# Nanobody mutations against ribosome-binding factor A

Target, ribosome-binding factor A from Chloroflexota (possibly one domain of it): MAVPTRRQRRVNAVIRQALSELLQRDVADPRIGFATVTDVDTTSDLRQAHVYVSFLGTPEEQKEGLTALRKATSYLRRQLADMVYLRYVPELFIHLDESTERGLRIDRILDDLAISPEQEEE

Starting binder, a nanobody, with both chains numbered sequentially as shown: QVKLEESGGGLVQAGRSLRLSCAASEHLSSFSAMGWFRQAPGKERESVAVINIRSGITSYADSVKGRFTISRDNAKKTLYLQMNSLKPEDTAVYYCAARARDSSGYISWGQGTQVTVSS

This is the structural model for those sequences.
Amino acid sequence: MAVPTRRQRRVNAVIRQALSELLQRDVADPRIGFATVTDVDTTSDLRQAHVYVSFLGTPEEQKEGLTALRKATSYLRRQLADMVYLRYVPELFIHLDESTERGLRIDRILDDLAISPEQEEE
Amino acid sequence: QVKLEESGGGLVQAGRSLRLSCAASEHLSSFSAMGWFRQAPGKERESVAVINIRSGITSYADSVKGRFTISRDNAKKTLYLQMNSLKPEDTAVYYCAARARDSSGYISWGQGTQVTVSS
């Protein structure tokens, strides 16, 4: 996985914050009420945003929450357009945040960066 | 910072009722959602009942629909779970959870209260 540019990191943060607010105030589905946006990863062209979301509950409940949230993506994208000052609001793709996979992705990014510093001096 | 304290658990015969309470340290309007979760020994923690604080819309696990009712008293800063027609499979530690309304979305948990349903 390539290291995001400074522009991508900025867009990721803006979208993450806006989606977190939307999930807390505007989504009435209680299956989504405990959802947390844990990460946003935009493509380098800034046209797509991969949104990672954690849910509480059993695996079945997490799947139901994911399905409900995916059905709401058009609404969320429309609301984002009014909340963020982006030239183009990326299309949203919602993924379940499985902590192990997210941790491995973060570790791979850190490994790619470790060559320059004093070698992972934590 | 947010404190949630469950109470009302205990040992009860099947077919009887209990009411759980969850006292919060803040007004319930500070939360976007609140809910009850439970965990039986050797099982994953599962959702029991959830309420969206702003809308009042509720959701229940299929196993408790028609028997359990989530409710709240804003003046007392308390969330309730009325558990009727209890079954041995309802035996678990019951936890209260609340999601902050701010941008952090932090989830606070209570310490849990044991409910044991004997046949």

Every structure here is a model, and every effect on binding comes from a computed interface score, not from an experiment.

## S55W, I57S and R99K

Once S55W, I57S and R99K were made, the binder was predicted to grip the target more tightly than the starting design did. All three mutations were carried forward as the new incumbent.

Ser55, in CDR2, had made only slight contact with the target's Ala28. Trp55 packed against Ala28 and hydrogen-bonded to the backbone of Arg25. Nearby, Ile57 had rested on the target's Pro30, whereas Ser57 hydrogen-bonded to the backbone of Ala28. In CDR3, Lys99 kept Arg99's packing on Phe34 and its bond to the backbone of Ala35, but lost those to Thr36 and the backbone of Gly33. The broad aromatic surface of Trp55 may have helped, though the three effects were not separated.

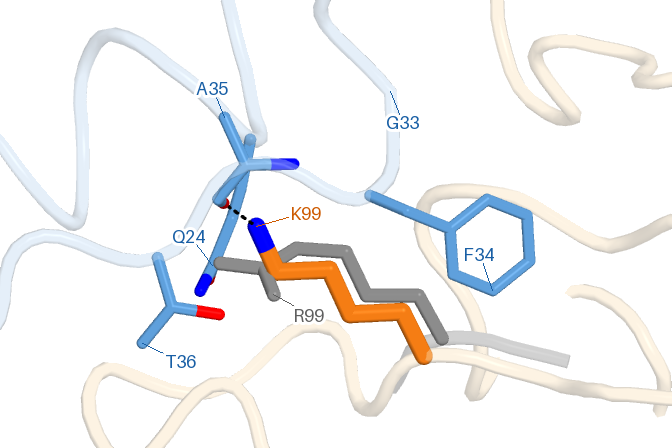
R99K in close-up, with the old side chain gray, the new one orange and target residues including Phe34, Ala35 and Thr36 blue. Only one of the repeated predictions is pictured each time, with dashes for its possible hydrogen bonds; the description keeps to bonds found in a majority of the models.

## G35T

When G35T was introduced into the incumbent, predicted binding to the target declined sharply. The incumbent stayed as it was.

Gly35 sits in CDR1 and only grazed the target's Phe34. With Thr35 the model no longer settled on a reliable placement, so there were no new contacts to compare. Threonine adds a branched side chain where glycine has none, and crowding is a plausible reason.

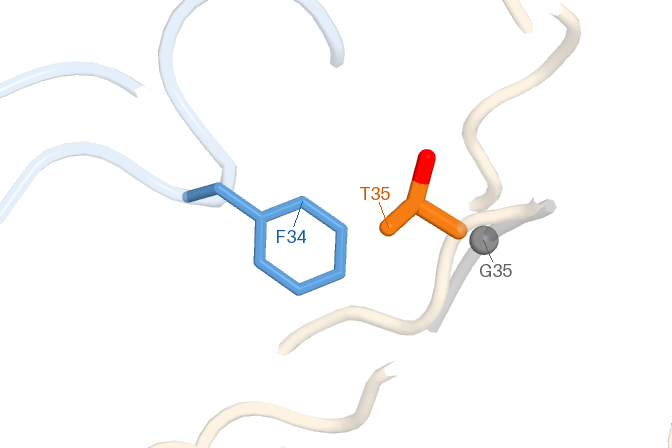
G35T beside the target's Phe34, with the variant laid onto the earlier design's pose.

## S32L, R54Y and G105R

Following S32L, R54Y and G105R, the complex with the target was predicted to be far less stable, and none of the three was kept.

In the incumbent, Ser32 of CDR1 packed on the target's Gln24. Arg54 of CDR2 formed a salt bridge with Asp26 and hydrogen-bonded to the backbone of Arg25, despite the like charge of Arg25 itself. Gly105 of CDR3 lay at the edge of the contact, near Gln24 and Thr36. The candidate had no dependable modelled pose. Losing Arg54's positive charge near Asp26 may have contributed, but the blame cannot be divided among the three mutations.

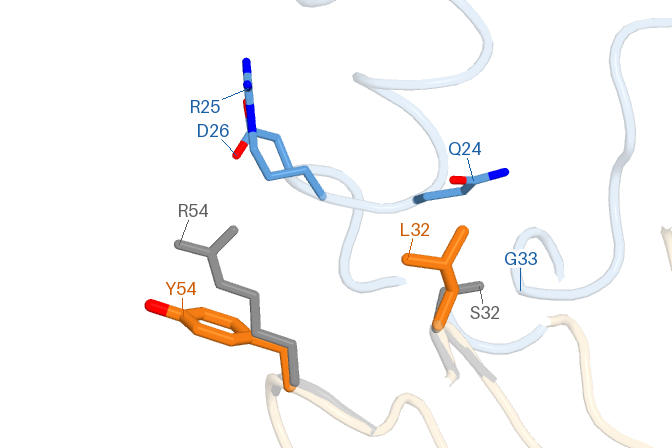
R54Y and S32L near the target's Gln24, Arg25, Asp26 and Gly33, with the variant laid onto the earlier design's pose.

## S57E, T58G and S104G

Once S57E, T58G and S104G were made, the binder was predicted to grip the target much more loosely than the incumbent did. The mutations were dropped.

Ser57 had hydrogen-bonded to the backbone of the target's Ala28, while its CDR2 neighbor Thr58 lightly touched Pro30 and Ser104 of CDR3 lightly touched Thr36. The candidate's placement was too uncertain to show what replaced these contacts. Glu57 is larger than serine and negatively charged, which may suit this spot poorly, but the two glycine mutations could also have mattered.

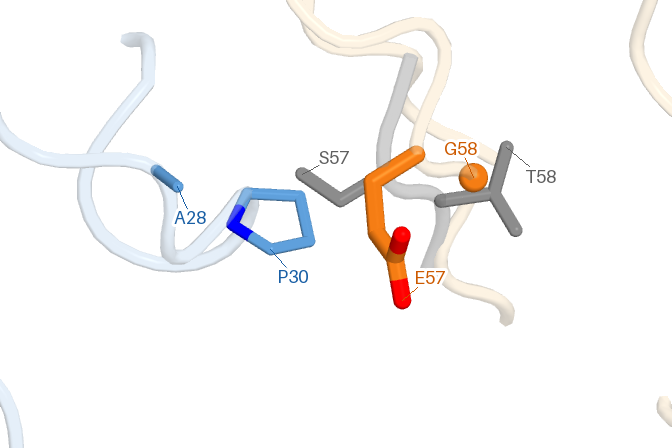
S57E and T58G near the target's Ala28 and Pro30, with the variant laid onto the earlier design's pose.

## N52Y and W55Y

When N52Y and W55Y were introduced into the incumbent, predicted binding to the target fell steeply, and the incumbent was retained.

Both positions are in CDR2. Asn52 had hydrogen-bonded to the backbone of the target's Val27, and Trp55 had combined packing on Ala28 with a hydrogen bond to the backbone of Arg25. With two tyrosines the model gave no trustworthy arrangement. Tyr52 is much bulkier than asparagine, so a poor fit there is one possibility; the pair does not show which mutation did the harm.

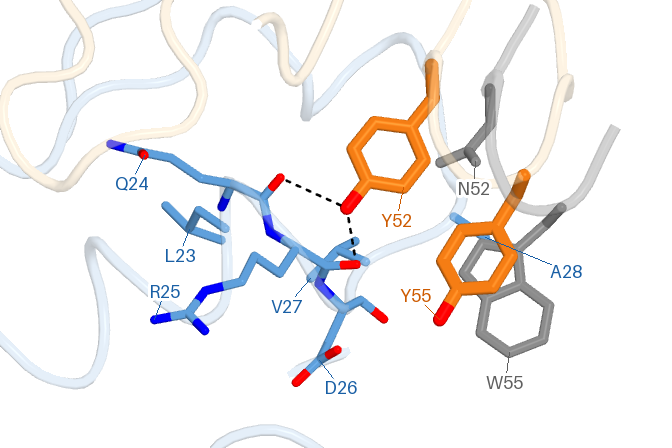
N52Y and W55Y near the target's Arg25, Asp26, Val27 and Ala28.

## N52I

Following N52I, the complex with the target was predicted to be more stable. Ile52 was carried forward, joining Trp55, Ser57 and Lys99 in the incumbent.

Asn52 had offered a hydrogen bond to the backbone of the target's Val27. Ile52 gave that up and packed across Ala28, Asp29 and Pro30 instead. Here the mutation stood alone, so the predicted gain belongs to it. A likely reason is that a nonpolar side chain suits the surface offered by Ala28 and Pro30 better than a polar one.

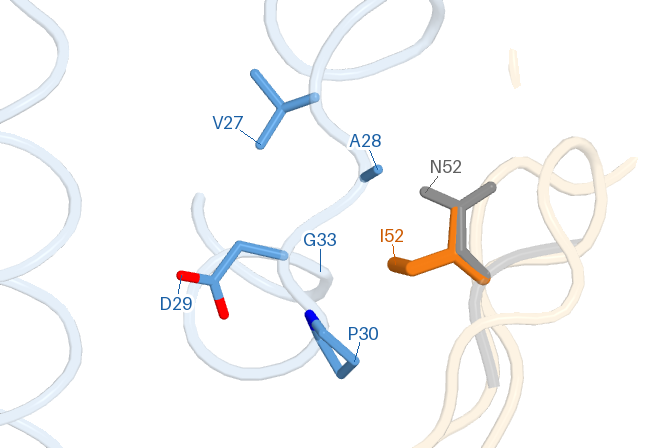
N52I near the target's Val27, Ala28, Asp29 and Pro30.

## A97Y

Once A97Y was made, the binder was predicted to grip the target far more loosely than the incumbent did, so Ala97 remained.

Ala97, in CDR3, packed on the target's Phe34. The tyrosine candidate had no reliable modelled pose, and any new contact with Phe34 could not be judged. Aromatic side chains often pair well, but tyrosine is far larger than alanine, and its bulk may have been too much for this place.

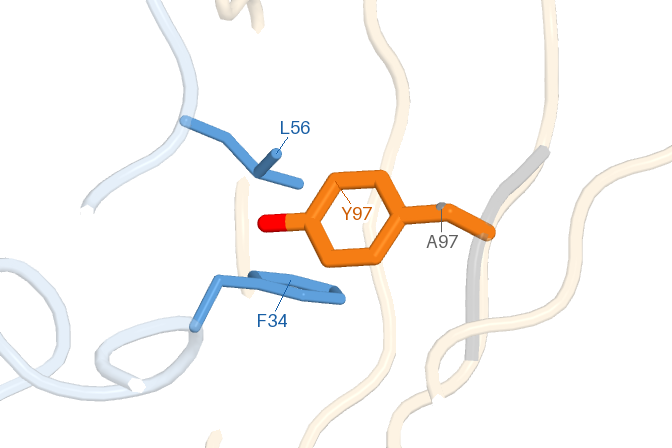
A97Y near the target's Phe34 and Leu56, with the variant laid onto the earlier design's pose.

## I52S, S57T and K99R

When I52S, S57T and K99R were introduced into the incumbent, predicted binding to the target declined by a large margin. All three were set aside.

Two of the replacements kept the contacts they inherited. Thr57 still packed on the target's Pro30 and hydrogen-bonded to the backbone of Ala28, and Arg99 still packed on Phe34 and hydrogen-bonded to the backbone of Ala35. The visible loss was at position 52, where Ser52 only brushed Val27 and Ala28. The missing nonpolar surface is the likeliest reason, although this trio alone could not prove it.

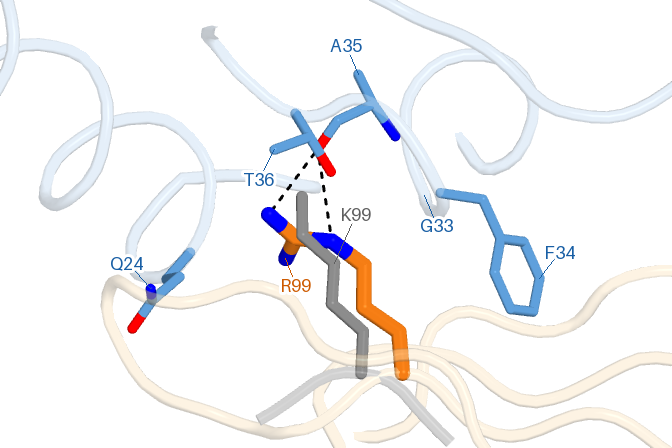
K99R near the target's Gly33, Phe34, Ala35 and Thr36.

## A33M

Following A33M, the complex with the target was predicted to be much less stable. The incumbent kept its alanine.

Ala33, in CDR1, packed on the target's Gly33 and Phe34. With Met33 the model lost any dependable placement of the binder. Methionine is nonpolar, as alanine is, so polarity does not account for the change; its greater length and bulk may.

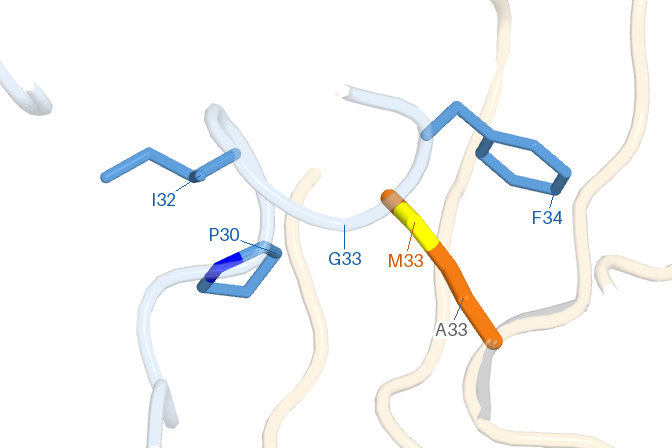
A33M near the target's Pro30, Gly33 and Phe34, with the variant laid onto the earlier design's pose.

## I52N, T58N and D102N

Once I52N, T58N and D102N were made, the binder was predicted to grip the target far more loosely than the incumbent did, and the mutations were not kept.

The modelled pose shifted. Asn52 barely reached the target's Val27 and Ala28, where Ile52 had packed on Ala28, Asp29 and Pro30. Asn58 touched Pro30 as lightly as Thr58 had. Asn102 kept the hydrogen bond to Gln24, which the binder's backbone makes. Arg54 newly packed on the target's Arg25. Losing the nonpolar contact at 52 probably contributed, but the other two mutations cannot be cleared.

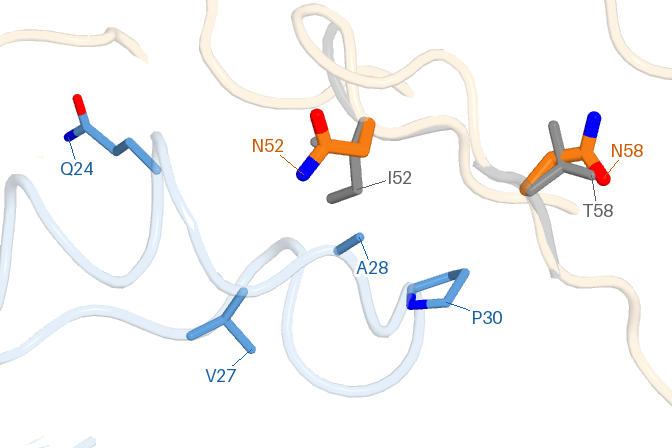
I52N and T58N near the target's Gln24, Val27, Ala28 and Pro30, with the old binder laid onto the new pose.

## I52S

When I52S was introduced into the incumbent by itself, predicted binding to the target dropped sharply. Ile52 stayed.

Ser52 made only faint contact with the target's Ala28, losing the packing on Asp29 and Pro30. Ser57 also stopped packing on Pro30, while Ser47, a framework residue, gained a hydrogen bond to Glu61. This single mutation was enough for a large predicted loss, most likely because serine is too small and polar to replace isoleucine's nonpolar contact.

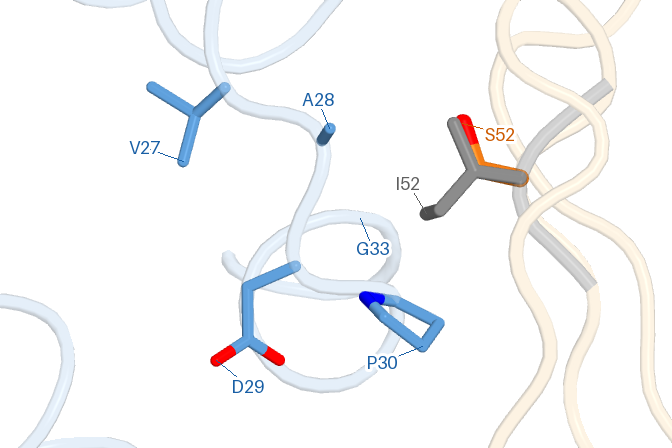
I52S near the target's Val27, Ala28, Asp29 and Pro30.

## M34N and W55D

Following M34N and W55D, the complex with the target was predicted to be far less stable, and neither mutation was carried forward.

Met34, in CDR1, had barely met the target's Phe34, and Asn34 did the same. At position 55, Trp55 had packed on Ala28, whereas Asp55 only grazed it. Lys99 gained a hydrogen bond to the backbone of Gly33, which did not rescue the candidate. Aspartate lacks tryptophan's broad nonpolar surface, a probable reason for the loss, though M34N may have added to it.

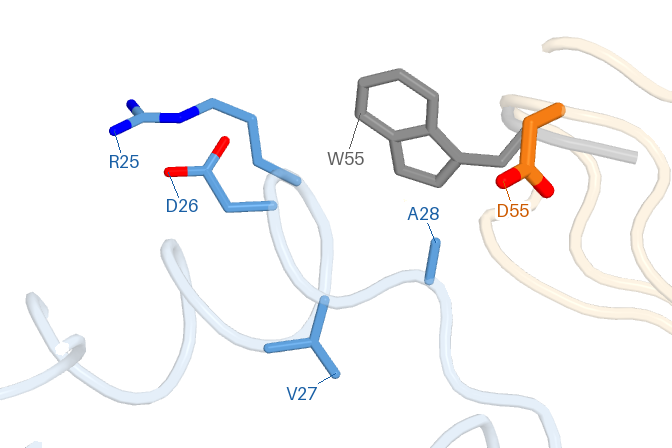
W55D near the target's Arg25, Asp26, Val27 and Ala28.

## M34F, V50S and A97S

Once M34F, V50S and A97S were made, the binder was predicted to grip the target much more loosely than the incumbent did. The incumbent was unchanged.

Val50 of CDR2 had packed on the target's Pro30 and Phe34, and Ala97 had packed on Phe34. Met34 had contributed little. The candidate's pose was not reliable, so its contacts could not be read. Two of the mutations put polar serine where nonpolar side chains had met Phe34, which may explain part of the loss; their separate effects remain unknown.

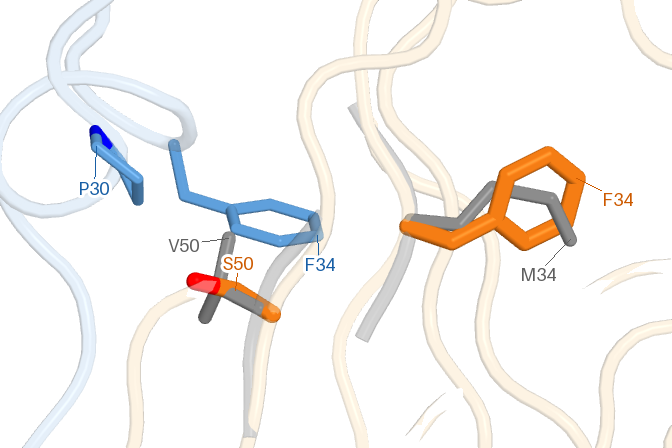
V50S and M34F near the target's Pro30 and Phe34, with the variant laid onto the earlier design's pose.

## A97L

When A97L was introduced into the incumbent, predicted binding to the target held about steady. With no clear gain, Ala97 was kept.

Leu97 packed on the target's Phe34, as Ala97 had. The backbone hydrogen bond from Asp102 to Gln24 disappeared, without a marked predicted cost. Leucine is larger than alanine but smaller than tyrosine and still nonpolar, which may be why it was tolerated here.

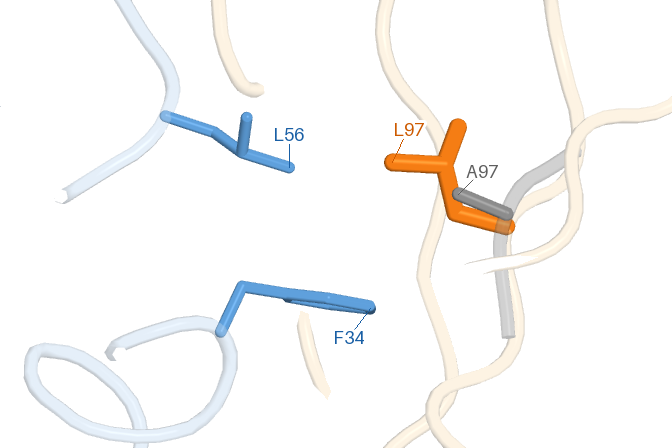
A97L near the target's Phe34 and Leu56.

## S59G and A100S

Following S59G and A100S, the complex with the target was predicted to be more stable. Both mutations entered the incumbent.

The contacts do not explain this. Ser59, at the end of CDR2, had packed on the target's Pro30, and Gly59 scarcely touched it. Ser57 also lost its packing on Pro30, and Arg54 came close to the like-charged Arg25. In CDR3, Ser100 met Gln24 as lightly as Ala100 had. The gain belongs to the pair, with no way to share it out.

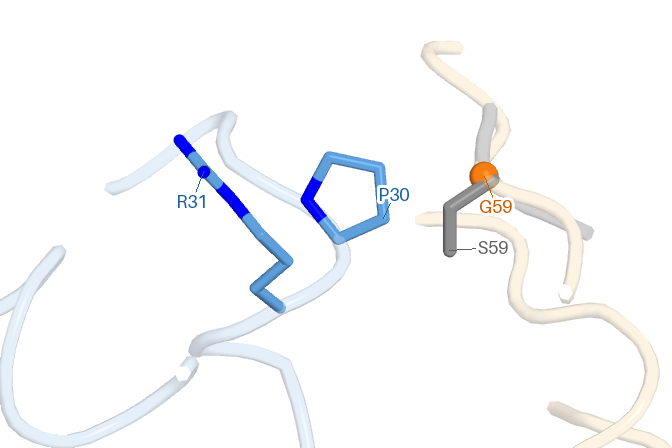
S59G near the target's Pro30 and Arg31.

## S57R, A97L and K99N

Once S57R, A97L and K99N were made, the binder was predicted to grip the target far more loosely than the incumbent did, and all three were rejected.

Ser57 had hydrogen-bonded to the backbone of the target's Ala28. Lys99 had packed on Phe34 and hydrogen-bonded to the backbone of Ala35. No dependable pose emerged for the candidate. A97L alone had been nearly neutral in the preceding incumbent, so suspicion falls more on S57R and K99N. Asn99 is shorter than lysine and may not reach the same contacts, but the two were not tested apart.

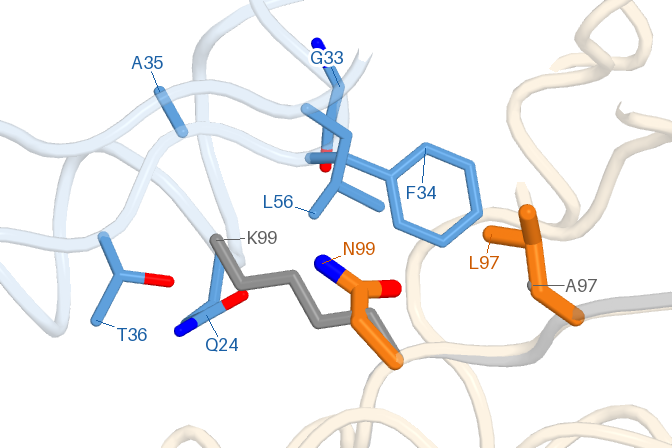
K99N and A97L near the target's Gly33, Phe34, Ala35 and Leu56, with the variant laid onto the earlier design's pose.

## R54K and Y106R

When R54K and Y106R were introduced into the incumbent, predicted binding to the target stayed about level. Neither was adopted.

Arg54 had bridged to the target's Asp26 and hydrogen-bonded to the backbone of Arg25; Lys54 only skimmed both residues. Position 106, in CDR3, had no lasting target contact before or after. Lysine keeps the positive charge near Asp26, which may have softened the loss, though a small effect from Y106R cannot be excluded.

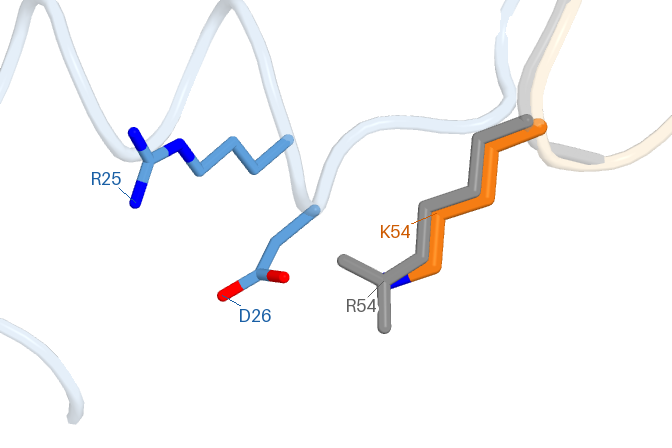
R54K near the target's Arg25 and Asp26.

## The final design

The best design was the incumbent carrying S55W, I57S, R99K, N52I, S59G and A100S. It was predicted to bind far better than the starting design: QVKLEESGGGLVQAGRSLRLSCAASEHLSSFSAMGWFRQAPGKERESVAVIIIRWGSTGYADSVKGRFTISRDNAKKTLYLQMNSLKPEDTAVYYCAAKSRDSSGYISWGQGTQVTVSS

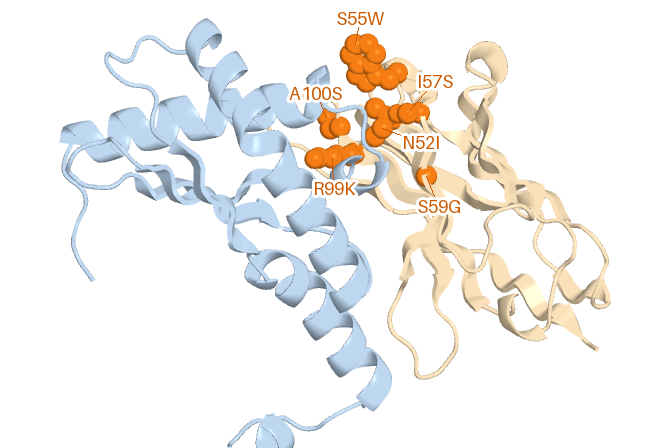
The whole final complex, with the target pale blue, the binder pale orange and the side chains that differ from the start shown as orange spheres.

## What this target wants from a binder

The predictions favor a nonpolar core around the target's Phe34, bordered by Pro30 and Leu56. In the final model, Ala33, Phe37, Val50, Ala97, Lys99 and Ile107 all pack on Phe34. Room looks limited: position 35 favors glycine over threonine, position 33 favors alanine over methionine, and position 97 accepts alanine or leucine but not tyrosine. Valine at 50 looks worth keeping, though serine was tried there only alongside other mutations.

Position 52 gives the clearest lesson. Isoleucine, packed on Ala28, Asp29 and Pro30, was favored over asparagine, and serine alone was costly. At 55, tryptophan is the best-supported choice; tyrosine and aspartate appeared only in poor combinations. Serine at 57 supplies a hydrogen bond to the backbone of Ala28, and the charged replacements there came only in sets that failed.

At 99, a long, positively charged side chain can pack on Phe34 and reach the backbone of Ala35. Lysine and arginine both did so, and their ranking is unsettled. At 54, a positive charge near Asp26 seems sensible, but the full salt bridge appears dispensable. Gly59 and Ser100 are best kept together, since their benefit was seen only as a pair and remains unexplained.

The main things to avoid are added bulk at 33, 35 and 97, and a small polar side chain at 52.